Designing a nanobody against a putative pre-16S rRNA nuclease

The target is a putative pre-16S rRNA nuclease from an unclassified member of the candidate division Zixibacteria.

Target sequence: MAEKVYLGIDYGERRIGLAKSDPTGLIASAYKTIAVKSLNAALREIAEDIAKWQVAGVVVGYPVAEDGGNFGERCLMVDDFIQRLRKYYQGPVYKIDERFSSAEAEQTLHLFHKKIRQDKGRVDRIAAAIILQRFLDERKDK

Starting nanobody, numbered sequentially along the chain: DVQLQESGGGLVQAGGSLRLSCAASGSISLFFMMGWWRQAPGKEREFVARILAGTDTRLADSVKGRFTISIDSAENTLALQMNRLKPEDTAVYYCFATDEGTYWGQGTQVTVSS

Co-folded model of the target and the binder:
Amino acid sequence: MAEKVYLGIDYGERRIGLAKSDPTGLIASAYKTIAVKSLNAALREIAEDIAKWQVAGVVVGYPVAEDGGNFGERCLMVDDFIQRLRKYYQGPVYKIDERFSSAEAEQTLHLFHKKIRQDKGRVDRIAAAIILQRFLDERKDK
Amino acid sequence: DVQLQESGGGLVQAGGSLRLSCAASGSISLFFMMGWWRQAPGKEREFVARILAGTDTRLADSVKGRFTISIDSAENTLALQMNRLKPEDTAVYYCFATDEGTYWGQGTQVTVSS
Repeated sequence: MAEKVYLGIDYGERRIGLAKSDPTGLIASAYKTIAVKSLNAALREIAEDIAKWQVAGVVVGYPVAEDGGNFGERCLMVDDFIQRLRKYYQGPVYKIDERFSSAEAEQTLHLFHKKIRQDKGRVDRIAAAIILQRFLDERKDK
Repeated sequence: DVQLQESGGGLVQAGGSLRLSCAASGSISLFFMMGWWRQAPGKEREFVARILAGTDTRLADSVKGRFTISIDSAENTLALQMNRLKPEDTAVYYCFATDEGTYWGQGTQVTVSS
């Protein structure tokens, strides 16, 4: 039946962190990290995951300045990424304020063994999961 | 494989308190998020509370002010303190933990009599 799997994305130039929700659309988990060799290759891999999980929506972290302004270049890069993603995906795309998501991911990892904290790919995946969980929390605020 | 084990459920009169615990087979610090869901008879599963990194908490509106979620690092457990319980809190309570997948406990019954 209708599955509510959402895909969370922490976009970066070198690495893209991915998270996905469980089939109920309620709980985010870290999924994988894409090492970006080319943007087109990364987009195709994401499109394959969207099809594989029958993703109902894509949630992308959007870097908003602490004072509410945009972090110009990063905002433009994320907007460009979303525009290019539209070649492969016509469903909903949601932007989520990520001002503190990387710091939250690193703070989360401070409780771990230091070798785990130094895994940059894991940091990216957890940042994506935090971004996605914020989206899911807002939808389930009842 | 990670295994979660709930304890602390039971029967309590309305207005009473219960404390649920969830133990993990591995270190609880390996999860970026843990929490509780519940399912009452004939109803869909309902979010109760979650905690990120042991510090950032969120509770469902229906339990705010009555329930508290916490991590006990010394005991390696997740806890849910439930105060001022109401009959509508009657449900099976499931612990969950997530990192690169979501793990669920088997559930513990909480019954609140009026």

All structures and binding outcomes here are computed predictions, not measurements.

The first variant is F32N/G101S, and its predicted effect is strongly negative. The nanobody's Phe32, in CDR1, originally rests against the target's Ile126, Ala129 and Ile130, while Gly101 in CDR3 only grazes target Ser29. The variant cannot be placed reliably. A polar asparagine probably suits that hydrophobic patch poorly, though either substitution could be responsible.

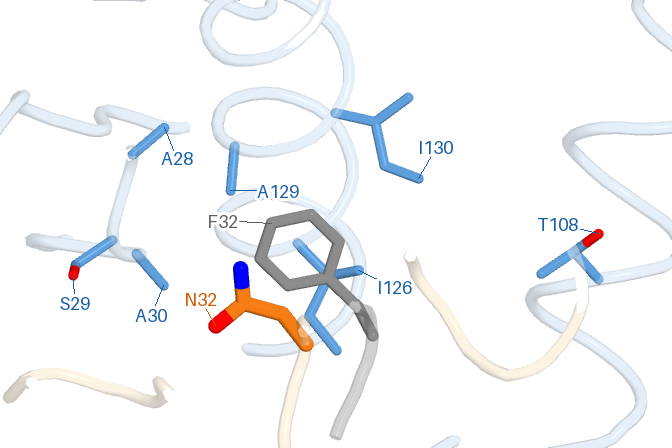
F32N near target Ile126, Ala129 and Ile130, with the old side chain in gray, the new one in orange and target residues in blue. Dashes in these pictures mark polar contacts in a single prediction; the description keeps to bonds found in a majority of the models.

E100Y has a negative predicted effect. Glu100 in CDR3 lies against the target's Ala30 and forms a salt bridge with its Arg125. With tyrosine, the binding arrangement becomes uncertain, plausibly because a neutral ring cannot replace the charge pairing.

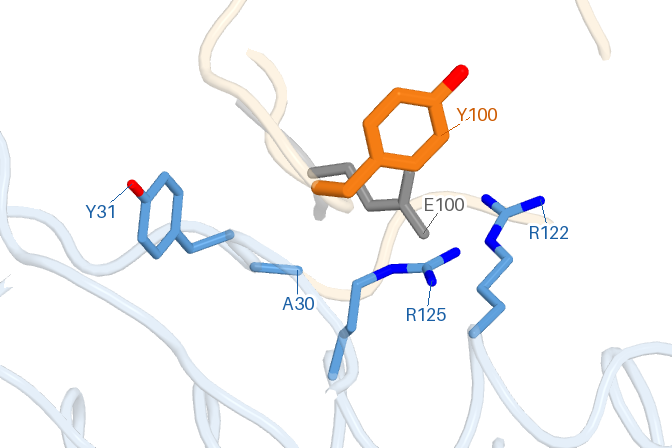
E100Y with target Ala30, Tyr31, Arg122 and Arg125.

With L30S, the predicted effect is neutral. Leu30 in CDR1 only brushes the target's Phe112, Ile116 and Arg122, and serine still skims Phe112 and Arg122. There seems to be little to lose here, and leucine stays.

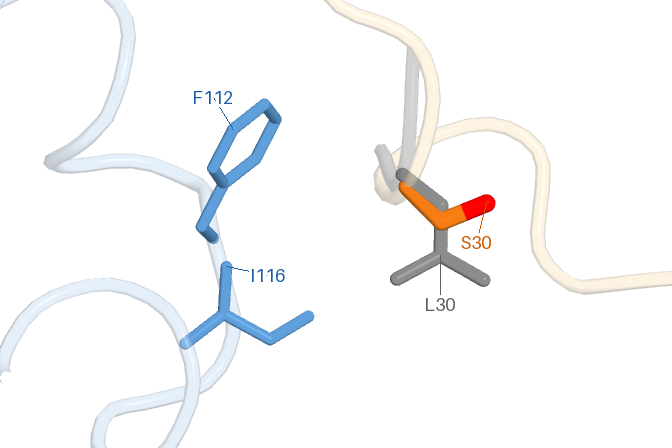
L30S beside target Phe112 and Ile116.

For T98Q, the predicted effect is negative. Thr98 in CDR3 contacts target Ile27 and hydrogen-bonds to the backbone of Ala28. Glutamine keeps that bond but leans on target Ser29 instead. Meanwhile, the nanobody's Asp99 loses its backbone hydrogen bond to Ala30, and its Thr102 loses Ile27. The longer side chain may push the loop out of place.

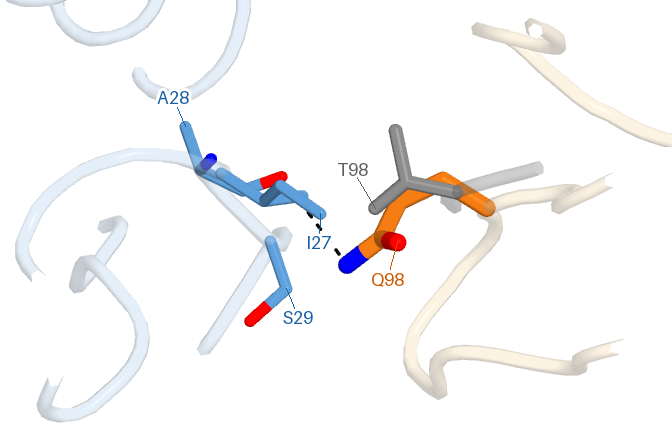
T98Q with target Ile27, Ala28 and Ser29.

The pair A53N/T98L has a strongly negative predicted effect. Ala53 in CDR2 had been sitting against target Thr108, and Thr98 against Ile27 and Ala28. Both replacements are larger, so crowding is possible, but no dependable model of the complex emerges to show where.

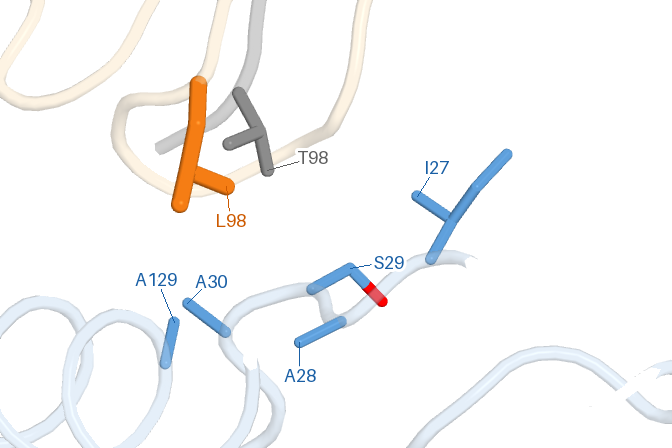
T98L near target Ile27, Ala28, Ser29 and Ala30.

T102V has a positive predicted effect. At this CDR3 position, valine rests on target Ile27 just as threonine did, with a methyl in place of the hydroxyl. The nanobody's Phe32 gains contact with target Ser29, while Thr98 eases off Ile27. A subtle resettling of the loops may be the benefit. This becomes the best design so far, and the next variants build on it.

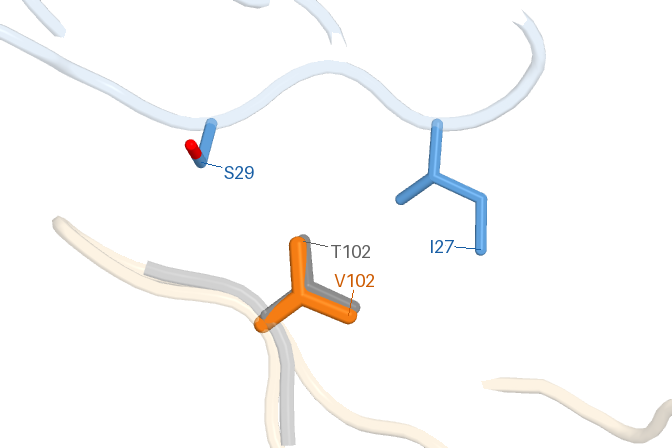
T102V beside target Ile27 and Ser29.

Changing that position again with V102N is neutral in the prediction. Asparagine only grazes the target's Asp22, Ile27 and Ser29, but elsewhere the nanobody's Phe32 reaches Ala28, Leu52 reaches Gln133, and Asp56 forms a salt bridge with Arg134. These gains may offset the looser contact, so position 102 need not be hydrophobic. Valine is kept.

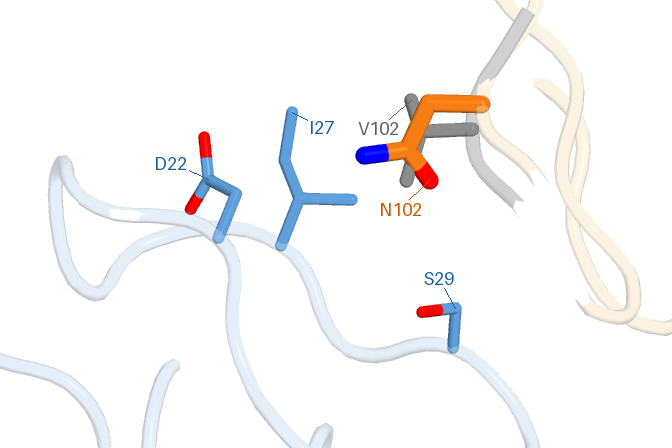
V102N with target Asp22, Ile27 and Ser29.

F32Y also leaves predicted binding about the same. Tyrosine keeps the ring's contacts with target Ile126 and Ala129, trades Ser29 for Phe112 and Ile130, and hydrogen-bonds to the Ala28 backbone. The nanobody's Arg58 gains a salt bridge to Asp137, but Glu100 loses one to Arg122. The patch appears to accept either ring, and Phe32 remains.

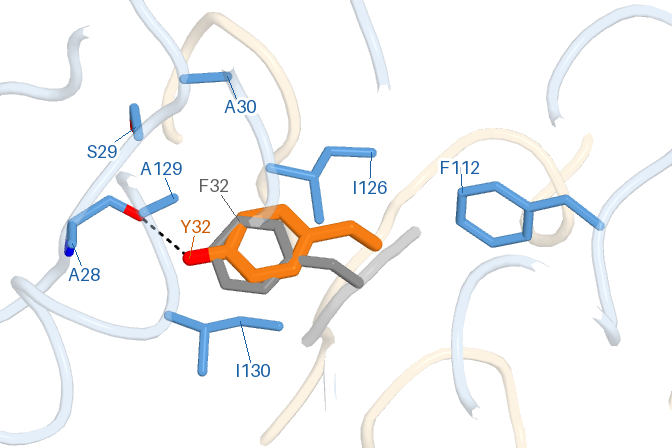
F32Y among target Ala28, Phe112, Ile126, Ala129 and Ile130.

The predicted effect of L30M/F31L, both in CDR1, is negative. Met30 engages the target more than leucine did, lying against His113 and Ile116 with a backbone hydrogen bond to Arg122. Leu31, like the phenylalanine before it, hardly reaches Phe112. However, the nanobody's Phe32 loses target Ser29 and Val102 loses Ile27, which may outweigh the local gain.

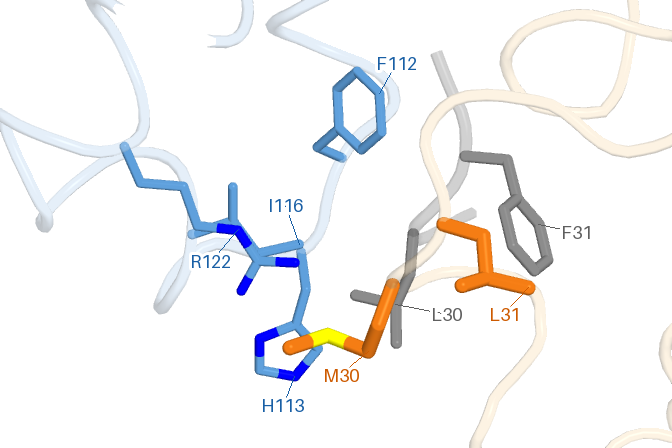
L30M/F31L with target Phe112, His113, Ile116 and Arg122.

T98H comes out strongly negative in the prediction. Threonine now makes only glancing contacts, whereas histidine presses on target Ser29 and hydrogen-bonds to both it and the Ala28 backbone. Despite some gains elsewhere, the nanobody's Phe32 loses Ser29, Ala53 loses Thr108, and Asp99 loses its backbone bond to Ala30. As with glutamine, a larger side chain seems to make its own contacts at its neighbors' expense.

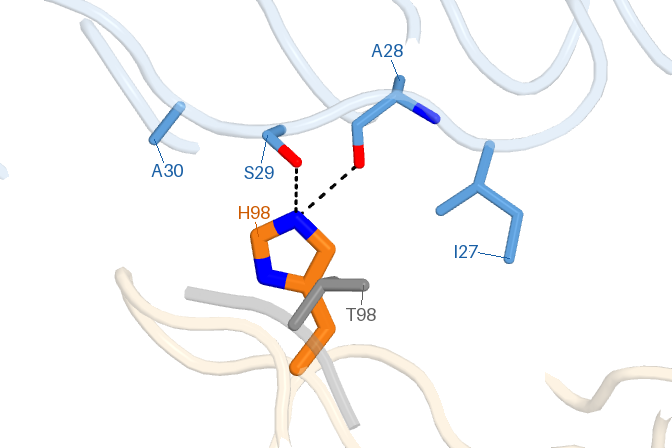
T98H with target Ile27, Ala28, Ser29 and Ala30.

For L52Y/D99V, the predicted effect is again strongly negative. Leu52 in CDR2 sits against target Ile130, which tyrosine only skims. Val99 finds Ile126 but lacks Asp99's backbone bond to Ala30, and the adjacent Glu100 packs less closely on Arg125. Removing an acid near the target's arginines could also hurt, but the two substitutions cannot be separated.

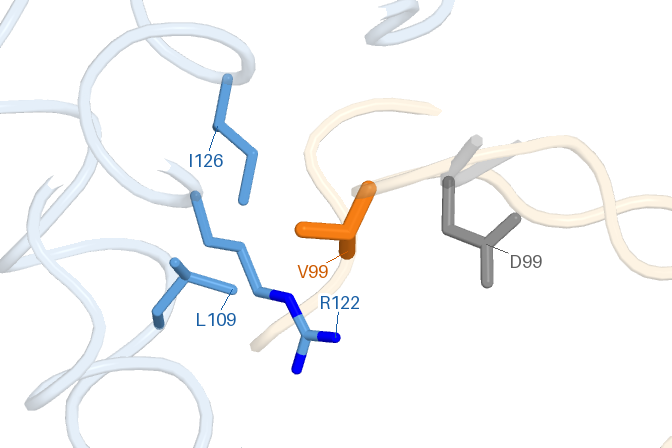
D99V near target Leu109, Arg122 and Ile126.

M33I, in CDR1, has a strongly negative predicted effect. Isoleucine contacts target Gln133 as methionine did, and the nanobody's Phe32 even gains Ala30. The contacts do not explain this result.

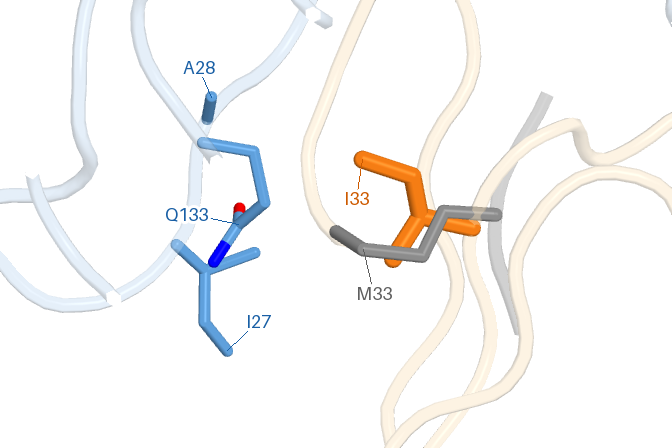
M33I with target Ile27, Ala28 and Gln133.

Combining R58Y/E100Y is strongly negative for predicted binding. Arg58 in CDR2 had rested on target Asp137 and paired with Asp141, while Glu100 paired with Arg122 and Arg125. The tyrosines remove both charges, and the complex can no longer be modelled with confidence. E100Y was already unfavorable alone in the starting design, so this says little about position 58.

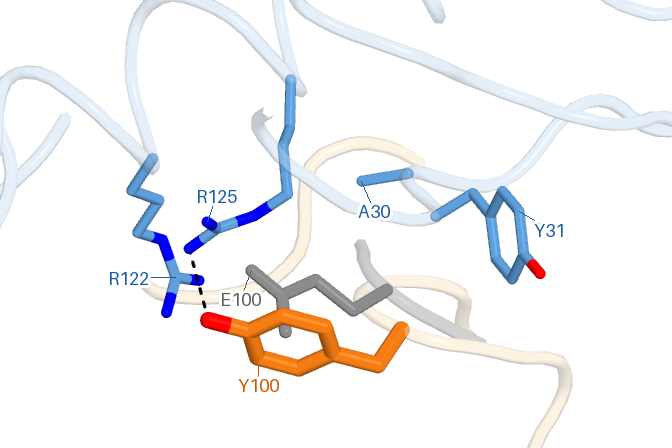
E100Y near target Ala30, Arg122 and Arg125.

F96L/T98L, both in CDR3, gives a negative predicted effect. Both leucines contact target Ile27, previously met by Phe96 and only brushed by Thr98, but the nanobody shifts. Its Leu30 and Leu52 gain contacts, while Phe32 loses target Ser29, framework Trp37 loses Leu26, and Ala53 loses Thr108. Redistributing bulk around Ile27 may disturb the wider fit.

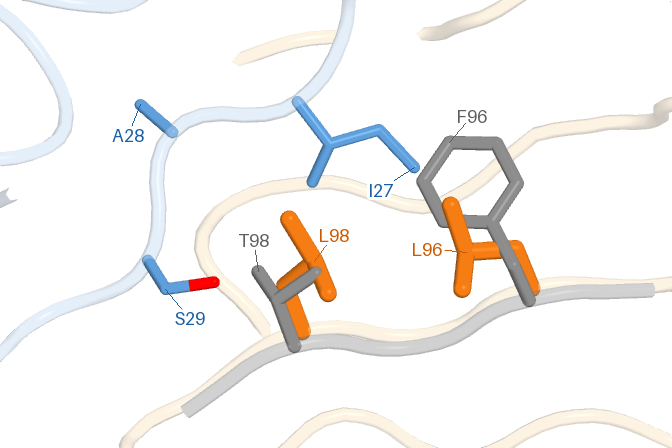
F96L/T98L beside target Ile27, Ala28 and Ser29.

With S29F/T98V, the predicted effect is positive. The nanobody's Ser29, in CDR1, scarcely reached target Phe112, whereas Phe29 lies against Leu111. Val98 settles on the target's own Ser29 while staying about the size of threonine. The nanobody's Leu52 gains Gln133, and Asp56 moves away from the similarly charged Glu104 and pairs with Arg134, although Trp37 loses Ile27 and Ala53 loses Thr108. Added hydrophobic contact and better charge pairing may both help, and neither substitution can take sole credit. Both join Val102 in the best design so far.

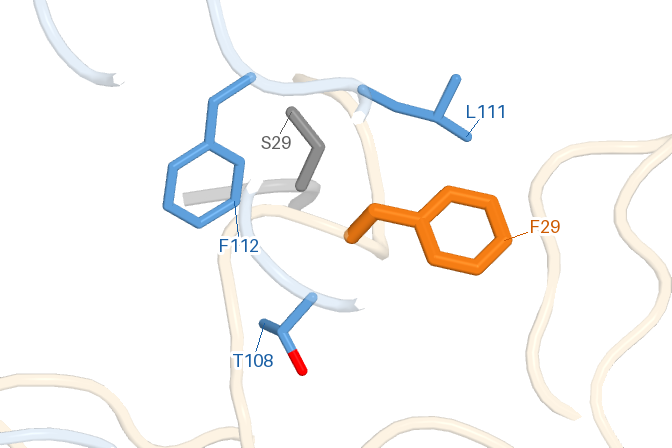
S29F near target Thr108, Leu111 and Phe112.

G54Y has a positive predicted effect. Gly54 in CDR2 had no lasting contact with the target, and tyrosine now lays its ring against Leu111 and Phe112. The nanobody's Phe29 moves from Leu111 to His113, making a backbone hydrogen bond there, and Leu30 also meets His113. The ring probably covers unused hydrophobic surface while letting CDR1 settle further along the target. Tyr54 is carried forward.

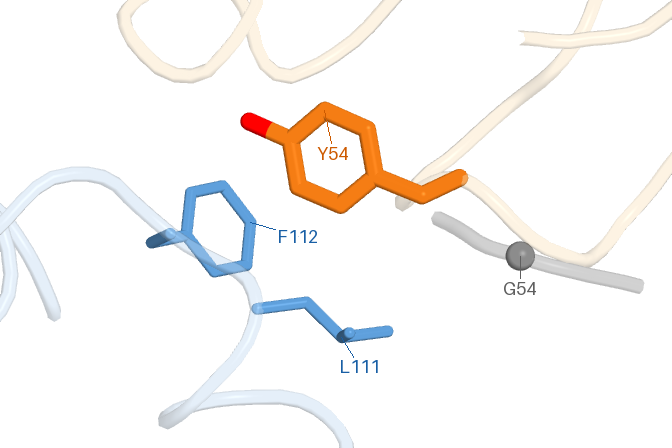
G54Y beside target Leu111 and Phe112.

For R58I, the predicted effect is neutral. Isoleucine keeps the contact with target Asp137 but gives up the salt bridge to Asp141, and the nanobody's framework Trp104 loses Ile27. That bridge appears to add little, perhaps because water competes for the charges. Arg58 is retained.

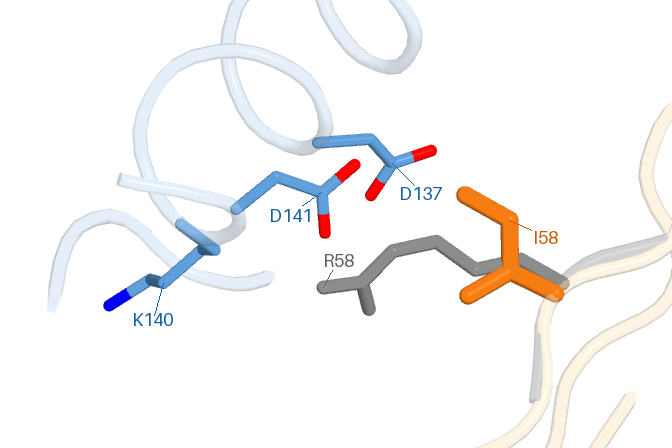
R58I with target Asp137, Lys140 and Asp141.

T55S/R58S, both in CDR2, likewise makes no real difference to predicted binding. Thr55 only grazed target Leu111, Arg58 engaged Asp137 and Asp141, and neither serine holds a steady contact. Both positions seem tolerant, and the substitutions are not adopted.

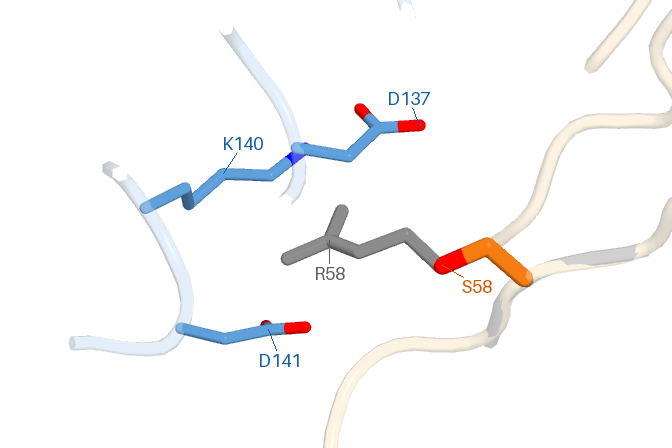
R58S near target Asp137, Lys140 and Asp141.

The best design overall carries S29F/G54Y/T98V/T102V. It has a confidently modelled interface and is predicted to bind far better than the starting nanobody.

Final sequence: DVQLQESGGGLVQAGGSLRLSCAASGSIFLFFMMGWWRQAPGKEREFVARILAYTDTRLADSVKGRFTISIDSAENTLALQMNRLKPEDTAVYYCFAVDEGVYWGQGTQVTVSS

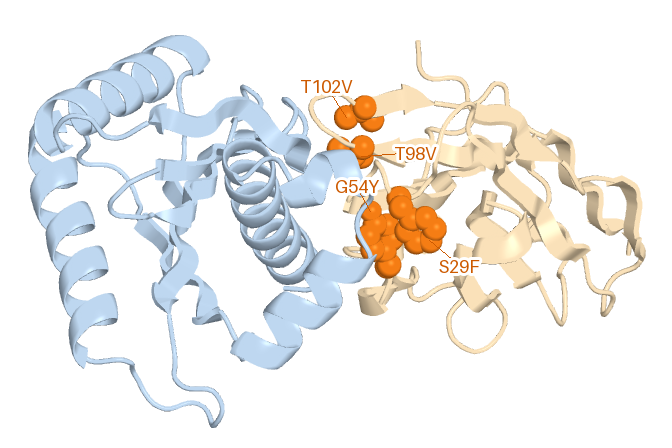
The final complex, with the target in pale blue, the nanobody in pale orange and side chains that differ from the start as orange spheres.

Against this target, the predictions favor an aromatic ring at nanobody position 32 for the patch around Ile126 and Ala129, and tyrosine at 54 for Leu111 and Phe112. They favor Phe29 together with a compact Val98, and valine over threonine at 102 beside target Ile27, although asparagine does about as well there. They also support keeping Met33 against Gln133, Asp99 with its backbone bond to Ala30, and an acidic residue at 100 facing Arg122 and Arg125. In the final model, CDR2 adds Leu52 against Ile130 and salt bridges from Arg50 to Asp137 and Asp56 to Arg134, though none of these is tested alone. Positions 55 and 58 look forgiving.

The predictions argue against isoleucine at 33, tyrosine at 100 and larger side chains at 98, where every variant with glutamine, histidine or leucine fares worse. Above all, they favor new contacts that leave CDR3 seated along the target's Ile27 to Ala30.